Researcher: The target is RclR, an HTH-type transcriptional activator from Lachnospiraceae, in this sequence: MISELAAAYLSERECFRVFQDCLHMTPVEYLKSYRLQIACQMLAKGNEPVTVIGSACGLGSSSYFGKVFRAYTHCTPTEYRKKWKD
The starting binder is an antibody Fv, heavy chain (HC) then light chain (LC): VH: DVQLQESGPGLVKPSQSLSLTCSVTGYSITGGYDWSWIRQFPGNKLEWMGYIGYDGDTDFNPSLKSRFSITRDTSKNQFFLKLNSVTTEDTATYYCTRFRMLLGTLEFWGQGTSVTVSS VL: DIQLTQTTSSLSASLGDRVTISCRASQDVFRELNWYQQKPDGTVKLLIYYASMLQSGVPSRFTASGSGRDYSLAISNLEQEDIATYFCQQDGSELMTFGGGTKLEIK

Computed backbone of the complex, before any changes:
């Protein structure tokens, strides 16, 4: 879903080249960071339970999602929702 | 080039504390990656012990409970492990690594340092 | 905790052969599965990340695949320098774990 959106704007080869040259991160890292951004939007603006957001974004189990979300945002998904939910 | 080097005593007595140092060159330990300790038991079993982040945040393997801590000295570009109340079951080769959290990889490894816990 | 099982603890092959090493997880690890090479002197190198992605500087004769619980590493055109123990590692859960290793010997 998210990777399909990125591919729709750039060829797969062009995406890899841009990520390597400009961002100094692997395409896998970039994809996961983008999925984490979508998760942040879902937490702030949606009503989906925190327990399903990880899988909905393609970020594995809720256990894995919680781990990488905290590493990326420096707070838990629940704390993030409490802080930013409109 | 990023390099990691473990150092510390190779022999520790039971009930004492094990302390090891990882010296990092070629990258600042505050530079955006995390820094882990891994140990390898006799018989090849590998165990992740924990990490200290670029920001100083830590997380540890629950199996080590409160016996284990990781600290750092950013001015020397070093991070440390301390394992309290050791037993012979803590005999292992200890590695320090750079951990790339979002990728889940242990990208660079030190050469390892052998530690024997014996009377 | 997620257990990784490498059922073959050692294997022997000839130079030029192709070998495959398997790793099975006790539950889905969502392709968060990496492969490492440990040389006899103890040095460790990352080979493969995210189930199938080749780490920079690793020869293309190393390939890998898998999803869900089942993953494999293949080494084509075996060379003497491939004598090593190979470990899988998962980071698809809160606690990172490793397989027991597969020792490759060349004839």
């Amino acid at each position: 879903m998210i990777s399909e959106l990125a591919a729709a704007y750039l060829s797969e080869r062009e995406c890899f080249r841009v990520f390597q040259d400009c961002l100094h991160m692997t395409p896998v890292e970039y994809l996961k960071s983008y999925r984490l951004q979508i998760a942040c939007q879902m937490l702030a603006k949606g009503n989906e339970p925190v327990t399903v957001i990880g899988s909905a974004c393609g970020l594995g189990s809720s256990s894995y999602f919680g781990k990488v979300f905290r590493a990326y945002t420096h707070c838990t998904p629940t704390e993030y929702r409490k802080k930013w939910k409109d | 080039d990023v390099q990691l080097q473990e150092s510390g005593p190779g022999l520790v007595k039971p009930s004492q504390s094990l302390s090891l140092t990882c010296s990092v060159t070629g990258y600042s330990i505050t530079g955006g990656y995390d820094w882990s300790w891994i140990r390898q038991f006799p018989g090849n079993k590998l165990e992740w012990m924990g990490y200290i982040g670029y920001d100083g945040d830590t997380d540890f393997n629950p199996s080590l409970k409160s016996r284990f801590s990781i600290t750092r000295d950013t001015s020397k570009n070093q991070f440390f492990l301390k394992l309290n109340s050791v037993t012979t079951e803590d005999t292992a080769t200890y590695y320090c690594t750079r951990f790339r959290m979002l990728l889940g990889t242990l990208e660079f490894w030190g050469q390892g340092t052998s530690v024997t816990v014996s009377s | 905790d997620i257990q990784l099982t490498q059922t073959t603890s050692s294997l022997s092959a000839s130079l030029g052969d192709r070998v495959t090493i398997s790793c099975r997880a006790s539950q889905d690890v969502f392709r968060e599965l990496n492969w490492y090479q440990q040389k006899p002197d103890g040095t460790v190198k990352l080979l493969i990340y995210y189930a199938s992605m080749l780490q920079s500087g690793v020869p293309s004769r190393f390939t890998a695949s898998g999803s869900g619980r089942d993953y494999s590493l293949a080494i084509s055109n075996l060379e003497q320098e491939d004598i090593a123990t190979y470990f899988c590692q998962q980071d698809g859960s809160e606690l990172m774990t490793f397989g027991g290793g597969t020792k490759l010997e060349i004839k």
Each chain is numbered sequentially from its first residue. What does the site look like?

Modeller: It is a mostly helical patch. Target Val28, Glu29, Lys32, Lys67, Arg70 and Ala71 lie on helices, with Thr26, Gly60, Ser61 and His74 in nearby loops. It mixes small greasy spots with strong charge, mostly positive. The structures are models, and whether a mutation helps or hurts binding is likewise a computed prediction that no experiment has checked.

Researcher: Take the first mutant: HC leucine 103 to asparagine, LC tyrosine 50 to valine and LC glycine 92 to glutamate. In the parent, Leu103 packs against target Val28 and Glu29, Tyr50 covers Val28 and Lys32, and Gly92 grazes Ser61 and Tyr64.

Modeller: This mutant scores far below the parent, which stays. The model cannot place it on the target with confidence, so there are no new contacts to read. One likely factor is that polar asparagine suits Val28 less well than leucine, but the three mutations are not separated.

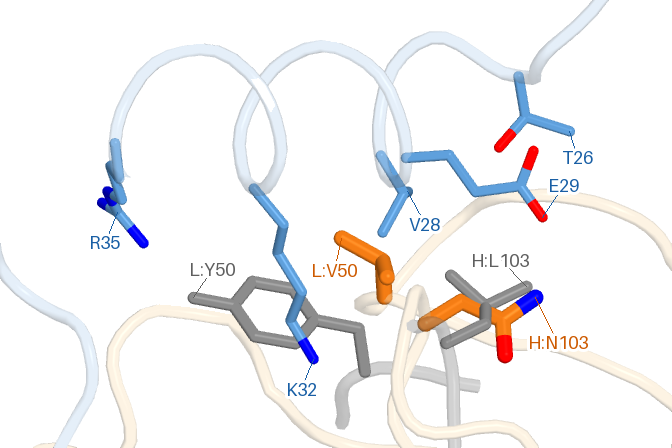
HC leucine 103 to asparagine and LC tyrosine 50 to valine near target Val28, Glu29 and Lys32, with old side chains gray, new ones orange and target residues blue. Here and below, any dashes link polar atoms that lie close in one sampled model; the text counts only contacts that most of the models share.

Researcher: Next, four LC mutations: phenylalanine 30 to isoleucine, serine 93 to aspartate, glutamate 94 to phenylalanine and methionine 96 to proline. Phe30 packs on target Gly60 and Ser61, Ser93 gives a backbone hydrogen bond to Lys67, Glu94 only skims Ser63 and Lys67, and Met96 has no steady contact.

Modeller: By the model, it is far less likely to bind than the parent, which is kept. Again no pose is trustworthy. Losing the aromatic ring at 30 may contribute, though any of the four could be responsible.

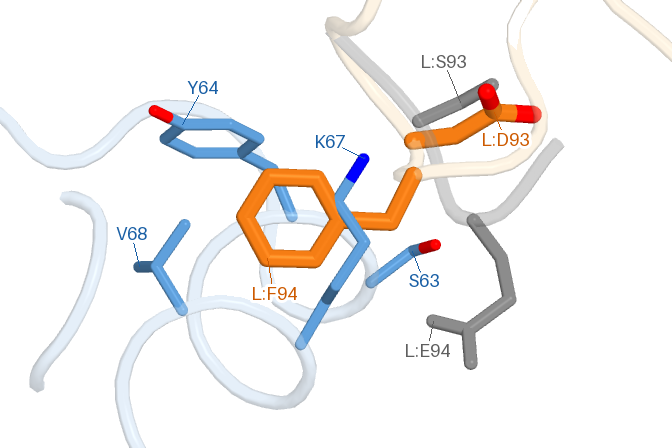
LC glutamate 94 to phenylalanine and serine 93 to aspartate, laid onto the earlier design's pose, near target Ser63, Tyr64 and Lys67.

Researcher: What about HC tyrosine 54 to phenylalanine, leucine 102 to phenylalanine and leucine 103 to methionine, with LC phenylalanine 30 to tyrosine? Tyr54 hydrogen-bonds to target His74. Leu102 packs on Glu29, Lys32 and Ser33, and its backbone bonds to Lys32.

Modeller: It is inferior by the score, so the parent holds. Phe102 reaches further, to Leu36 and Tyr72, and Met103 keeps Val28 and Glu29. Yet Phe54 only packs on His74, Tyr30 loses Gly60, and the Ser93 backbone bond to Lys67 disappears. The added greasy contact probably does not repay the lost polar ones.

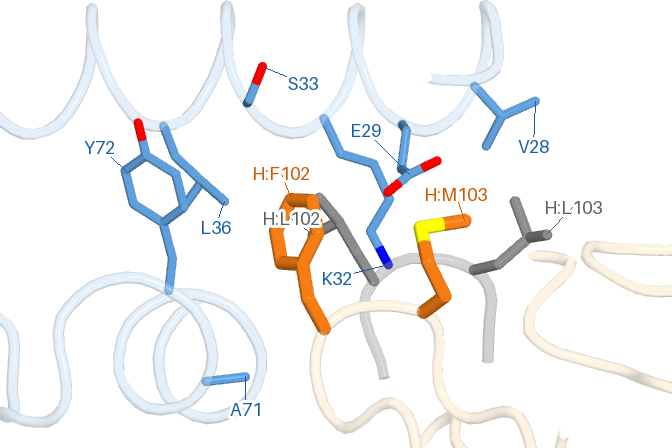
HC leucine 102 to phenylalanine and leucine 103 to methionine near target Val28, Glu29, Lys32 and Leu36.

Researcher: Then HC tyrosine 54 to leucine, with LC tyrosine 49 to threonine, methionine 53 to isoleucine and aspartate 91 to methionine. Tyr49 packs on target Val28, Met53 just brushes it, and Asp91 holds Lys67 through a salt bridge and a backbone hydrogen bond.

Modeller: The mutations together are predicted to diminish binding greatly, and the parent remains. No confident placement survives. Methionine has no charge to offer Lys67, which is a plausible part of the trouble.

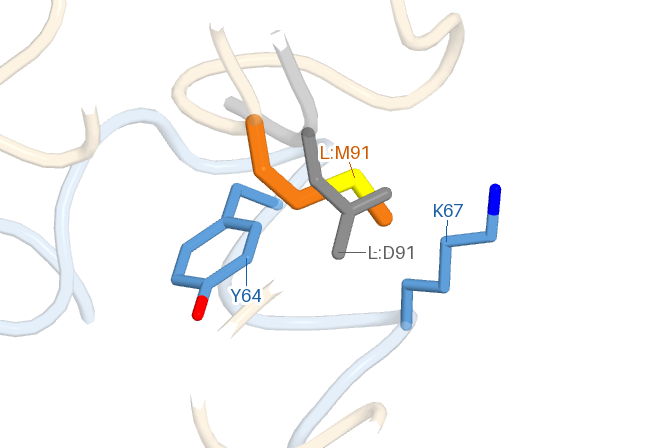
LC aspartate 91 to methionine near target Tyr64 and Lys67.

Researcher: Now HC glycine 32 to arginine and methionine 101 to isoleucine, with LC methionine 53 to glutamate and glutamine 55 to histidine. Met101 packs on target Lys67 and Ala71, Met53 barely meets Val28, and the other two touch nothing steadily.

Modeller: This mutant scores above the parent and becomes the new parent. Ile101 now packs on Ala71 alone, and HC Arg100 no longer packs on Glu29, but LC Glu94 gains a salt bridge with Arg70. That extra charge pairing may help; which mutation brings it about is unclear.

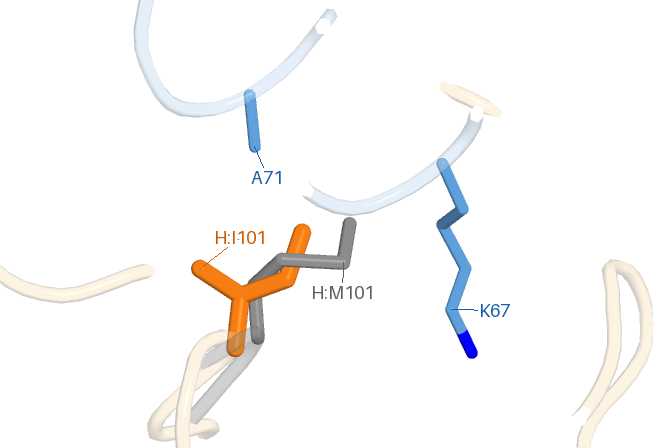
HC methionine 101 to isoleucine near target Lys67 and Ala71.

Researcher: A single mutation next: LC aspartate 91 to arginine, replacing the residue that pairs with target Lys67.

Modeller: It is far inferior by the score, and the parent is retained. Arg91 turns to Tyr64, with a hydrogen bond and packing. HC Asp57 and Asp59 pick up salt bridges to Arg70 and Lys67, but the Ser93 backbone bond and the Glu94 salt bridge are gone. With nothing else mutated, the likely cause is a positive charge placed beside a positive lysine.

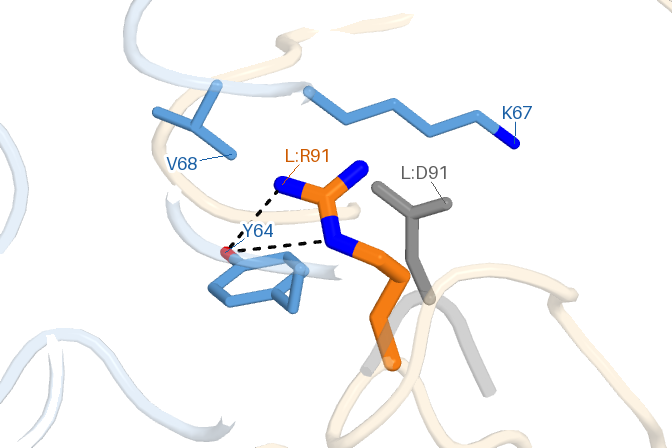
LC aspartate 91 to arginine near target Tyr64, Lys67 and Val68.

Researcher: Consider HC tyrosine 54 to lysine with LC tyrosine 49 to serine, glycine 92 to proline and serine 93 to threonine. In this parent Tyr54 only skims target His74, Tyr49 packs on Thr26 and Val28, Gly92 lies at the edge of Ser61 and Tyr64, and Ser93 keeps its backbone bond to Lys67.

Modeller: Binding is far less likely, by the model, so the parent stays. Lys54 and Ser49 make no steady contact, Thr93 loses the backbone bond, and LC Phe30 lets go of Gly60 and Ser61. Small serine probably cannot replace the tyrosine surface at 49, though the mutations are not separated.

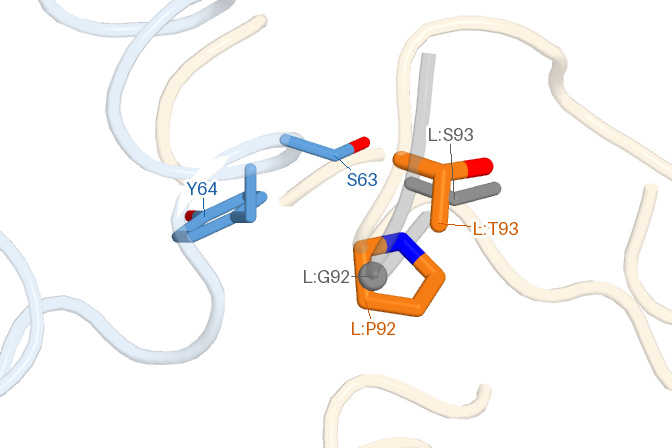
LC serine 93 to threonine and glycine 92 to proline near target Ser63 and Tyr64.

Researcher: Another single mutation: HC phenylalanine 99 to tyrosine. Phe99 has no steady target contact.

Modeller: The change is predicted to boost binding, and the mutant becomes the parent. Tyr99 comes just within reach of target Lys67, and HC Leu103 adds packing on Thr26. A polar hydroxyl near a lysine may be welcome, but the contact is faint and explains the gain only partly.

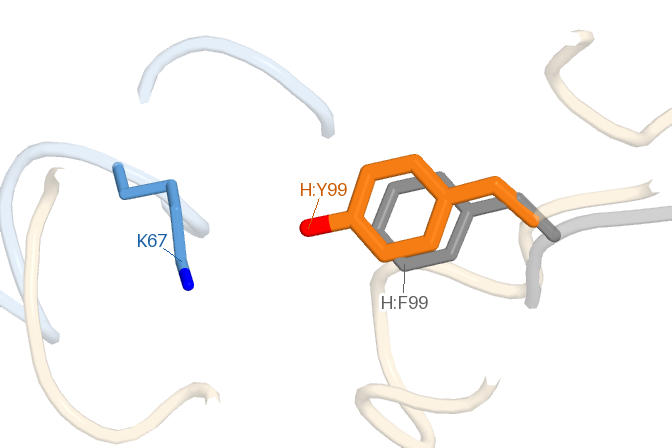
HC phenylalanine 99 to tyrosine near target Lys67.

Researcher: Next come HC aspartate 34 to serine and aspartate 55 to glutamine, with LC methionine 96 to proline. Asp55 hydrogen-bonds to and packs on target His74; the other two have no steady contact.

Modeller: The mutant is superior by the score and is carried forward as the parent. Gln55 keeps both His74 contacts, and Pro96 merely skims Lys67. Elsewhere, Tyr99 now hydrogen-bonds to Lys67, and HC Leu102 trades Val68 for Glu29 and Lys32. The contacts do not show which mutation matters.

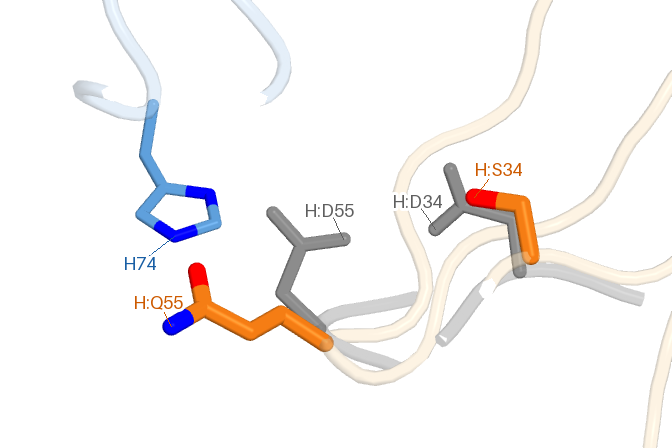
HC aspartate 55 to glutamine and aspartate 34 to serine near target His74.

Researcher: Now HC leucine 103 to phenylalanine alone. Leu103 packs on target Thr26, Val28 and Glu29.

Modeller: It scores far below the parent, which is unchanged. Phe103 packs on Glu29 and Lys32 instead, leaving Thr26 and Val28. The Asp59 salt bridge with Arg70 and the Asp91 backbone bond to Lys67 also go, while LC Tyr49 gains a hydrogen bond to Thr26. The larger ring probably does not fit where leucine does.

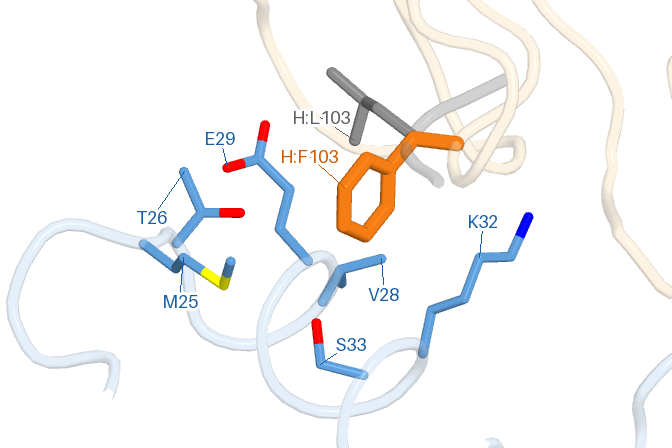
HC leucine 103 to phenylalanine near target Thr26, Val28, Glu29 and Lys32.

Researcher: Then HC glutamine 55 back to aspartate and isoleucine 101 to phenylalanine, with LC phenylalanine 30 to arginine and glutamate 94 to phenylalanine. Ile101 packs on target Lys67, Val68 and Ala71. Glu94 has a salt bridge with Arg70 and a backbone bond to Ser63.

Modeller: By the model, this mutant is much less likely to bind, and the parent is kept. Asp55 holds His74 as glutamine does, but Phe101 loses Val68 and Arg30 loses Ser61. Phe94 keeps its backbone bond yet cannot pair with Arg70; HC Asp57 does so instead. The uncharged residue at 94 is one plausible cost among several.

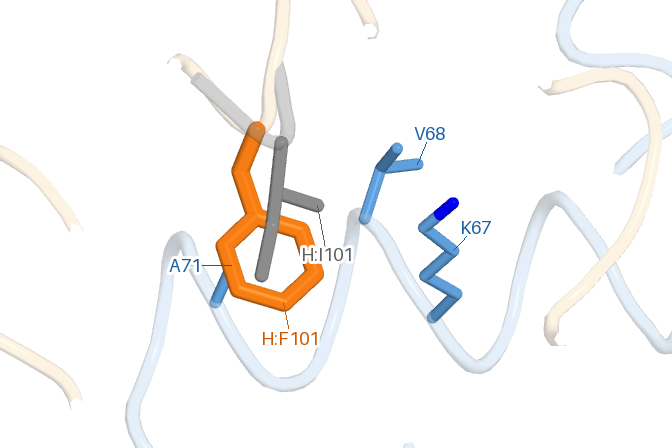
HC isoleucine 101 to phenylalanine near target Lys67, Val68 and Ala71.

Researcher: What of HC arginine 100 to threonine and leucine 102 to phenylalanine, with LC serine 93 to lysine? Arg100 forms a salt bridge with target Glu29.

Modeller: Together they are predicted to diminish binding severely, so the parent stands. Thr100 touches nothing steadily. Phe102 again spreads to Leu36 and Tyr72, while Lys93 packs on Ser61 and loses the backbone bond to Lys67. Glu29 is left without its charged partner, a likely part of the loss.

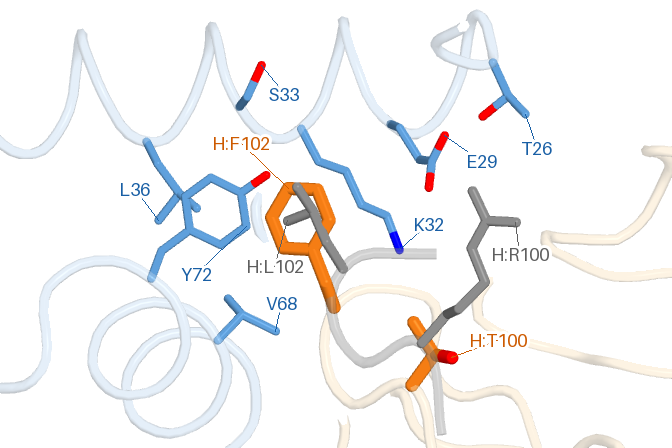
HC leucine 102 to phenylalanine and arginine 100 to threonine near target Glu29, Lys32, Leu36 and Tyr72.

Researcher: Next, HC arginine 32 back to glycine, tyrosine 54 to serine and leucine 103 to tyrosine, with LC aspartate 91 to threonine. Arg32 only grazes target Met25, while Tyr54 bonds to and packs on His74.

Modeller: It is far inferior by the score, and the parent remains. No reliable pose emerges. Threonine cannot supply the charge that aspartate offers Lys67, which may contribute alongside the other changes.

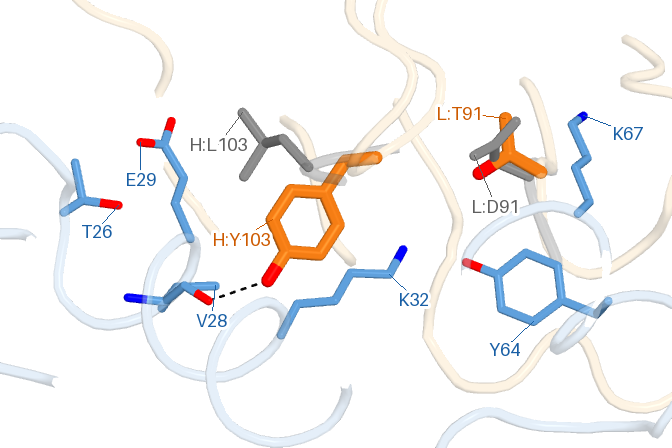
HC leucine 103 to tyrosine and LC aspartate 91 to threonine near target Val28, Glu29, Tyr64 and Lys67.

Researcher: And HC tyrosine 54 to phenylalanine and leucine 103 to serine, with LC glutamate 32 to serine? Glu32 has a salt bridge with target Lys32, and a hydrogen bond and packing with Tyr64.

Modeller: The mutant scores far below the parent, which is retained. Phe54 packs on His74 without the hydrogen bond, Ser103 reaches only Glu29, and Ser32 keeps just a hydrogen bond to Lys32. Lost charge and lost greasy surface probably add up here.

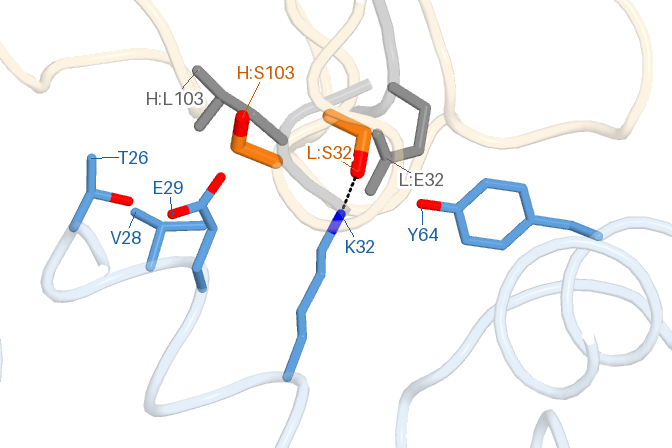
HC leucine 103 to serine and LC glutamate 32 to serine near target Val28, Glu29, Lys32 and Tyr64.

Researcher: Try HC tyrosine 54 to asparagine, with LC tyrosine 50 to alanine and serine 93 to glutamate. Tyr50 packs on target Val28 in this parent.

Modeller: Binding is less likely, by the model, and the parent does not change. Asn54 hardly meets His74, though Ala50 still packs on Val28. Glu93 hydrogen-bonds to Ser61, and Glu94 takes over a backbone bond to Lys67, but Tyr99 loses its own bond there. The smaller residue at 54 may simply offer too little surface.

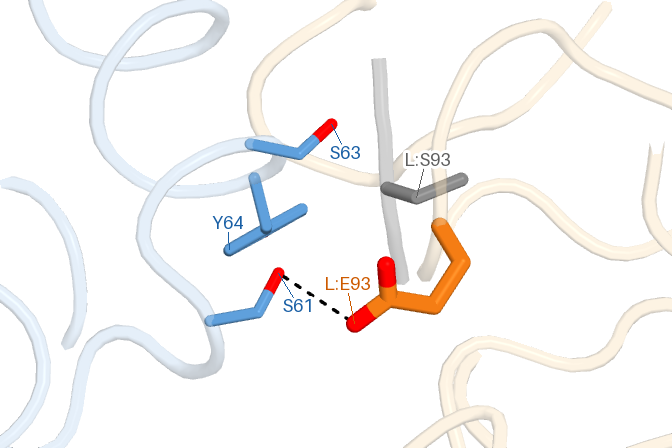
LC serine 93 to glutamate near target Ser61, Ser63 and Tyr64.

Researcher: Now HC isoleucine 101 to glutamate and leucine 103 to lysine, with LC tyrosine 49 to valine and glutamate 94 to tyrosine. Tyr49 lightly touches target Thr26 and Val28 here.

Modeller: This one is predicted to diminish binding greatly, leaving the parent in place. The model gives no dependable pose. Charged side chains replace two greasy ones that pack on the target, a probable problem, though not an isolated one.

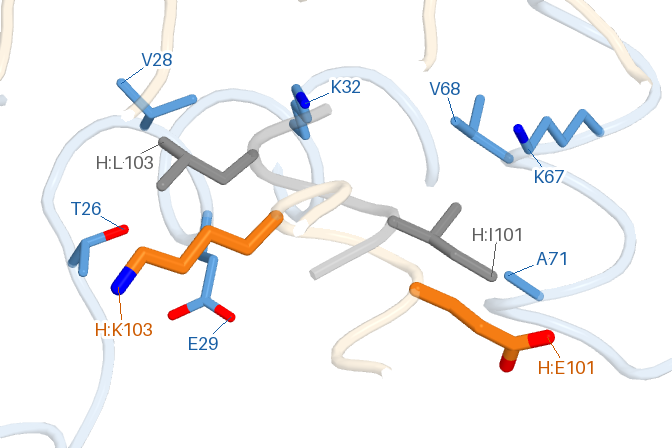
HC isoleucine 101 to glutamate and leucine 103 to lysine near target Val28, Glu29, Lys67 and Ala71.

Researcher: Which design is the overall best?

Modeller: It is the parent that carries HC Arg32, Ser34, Gln55, Tyr99 and Ile101, with LC Glu53, His55 and Pro96. It scores far above the starting design, and its modelled interface is confident. Its sequence is: VH: DVQLQESGPGLVKPSQSLSLTCSVTGYSITGRYSWSWIRQFPGNKLEWMGYIGYQGDTDFNPSLKSRFSITRDTSKNQFFLKLNSVTTEDTATYYCTRYRILLGTLEFWGQGTSVTVSS VL: DIQLTQTTSSLSASLGDRVTISCRASQDVFRELNWYQQKPDGTVKLLIYYASELHSGVPSRFTASGSGRDYSLAISNLEQEDIATYFCQQDGSELPTFGGGTKLEIK

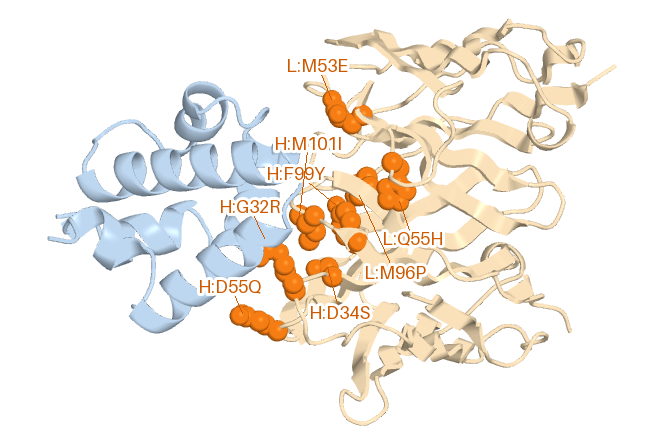
The whole final complex, with the target pale blue, the binder pale orange and the side chains that differ from the start shown as orange spheres.

Researcher: What, then, does this target want from a binder?

Modeller: The predictions favor matching its charges. LC Asp91 facing target Lys67 has the clearest support, since arginine alone there is costly. LC Glu32 toward Lys32, LC Glu94 toward Arg70 and HC Arg100 toward Glu29 follow the same logic, but their replacements were only tried in groups.

At HC 103, leucine suits the patch of Thr26, Val28 and Glu29. Phenylalanine alone is much worse there, and asparagine, methionine, tyrosine, serine and lysine all sit in mutants that fall short. HC 101 favors a compact greasy residue such as isoleucine against Ala71, and HC 102 appears better as leucine than phenylalanine, both with the doubt that comes from grouped mutations.

Tyrosine at HC 99 is favored on its own, near Lys67. At HC 54, tyrosine can both bond to and pack on His74, and no substitute appears in a better mutant. HC 55 accepts aspartate or glutamine with the same contacts. On the light chain, keeping Phe30, Tyr49, Tyr50 and Ser93 is the cautious choice, as every mutant that changes them scores lower, always in company.

What to avoid is positive charge facing Lys67, and polar or oversized side chains in the leucine 103 spot. Extra contacts alone are a poor guide: phenylalanine at 102 gains them in mutants that still lose.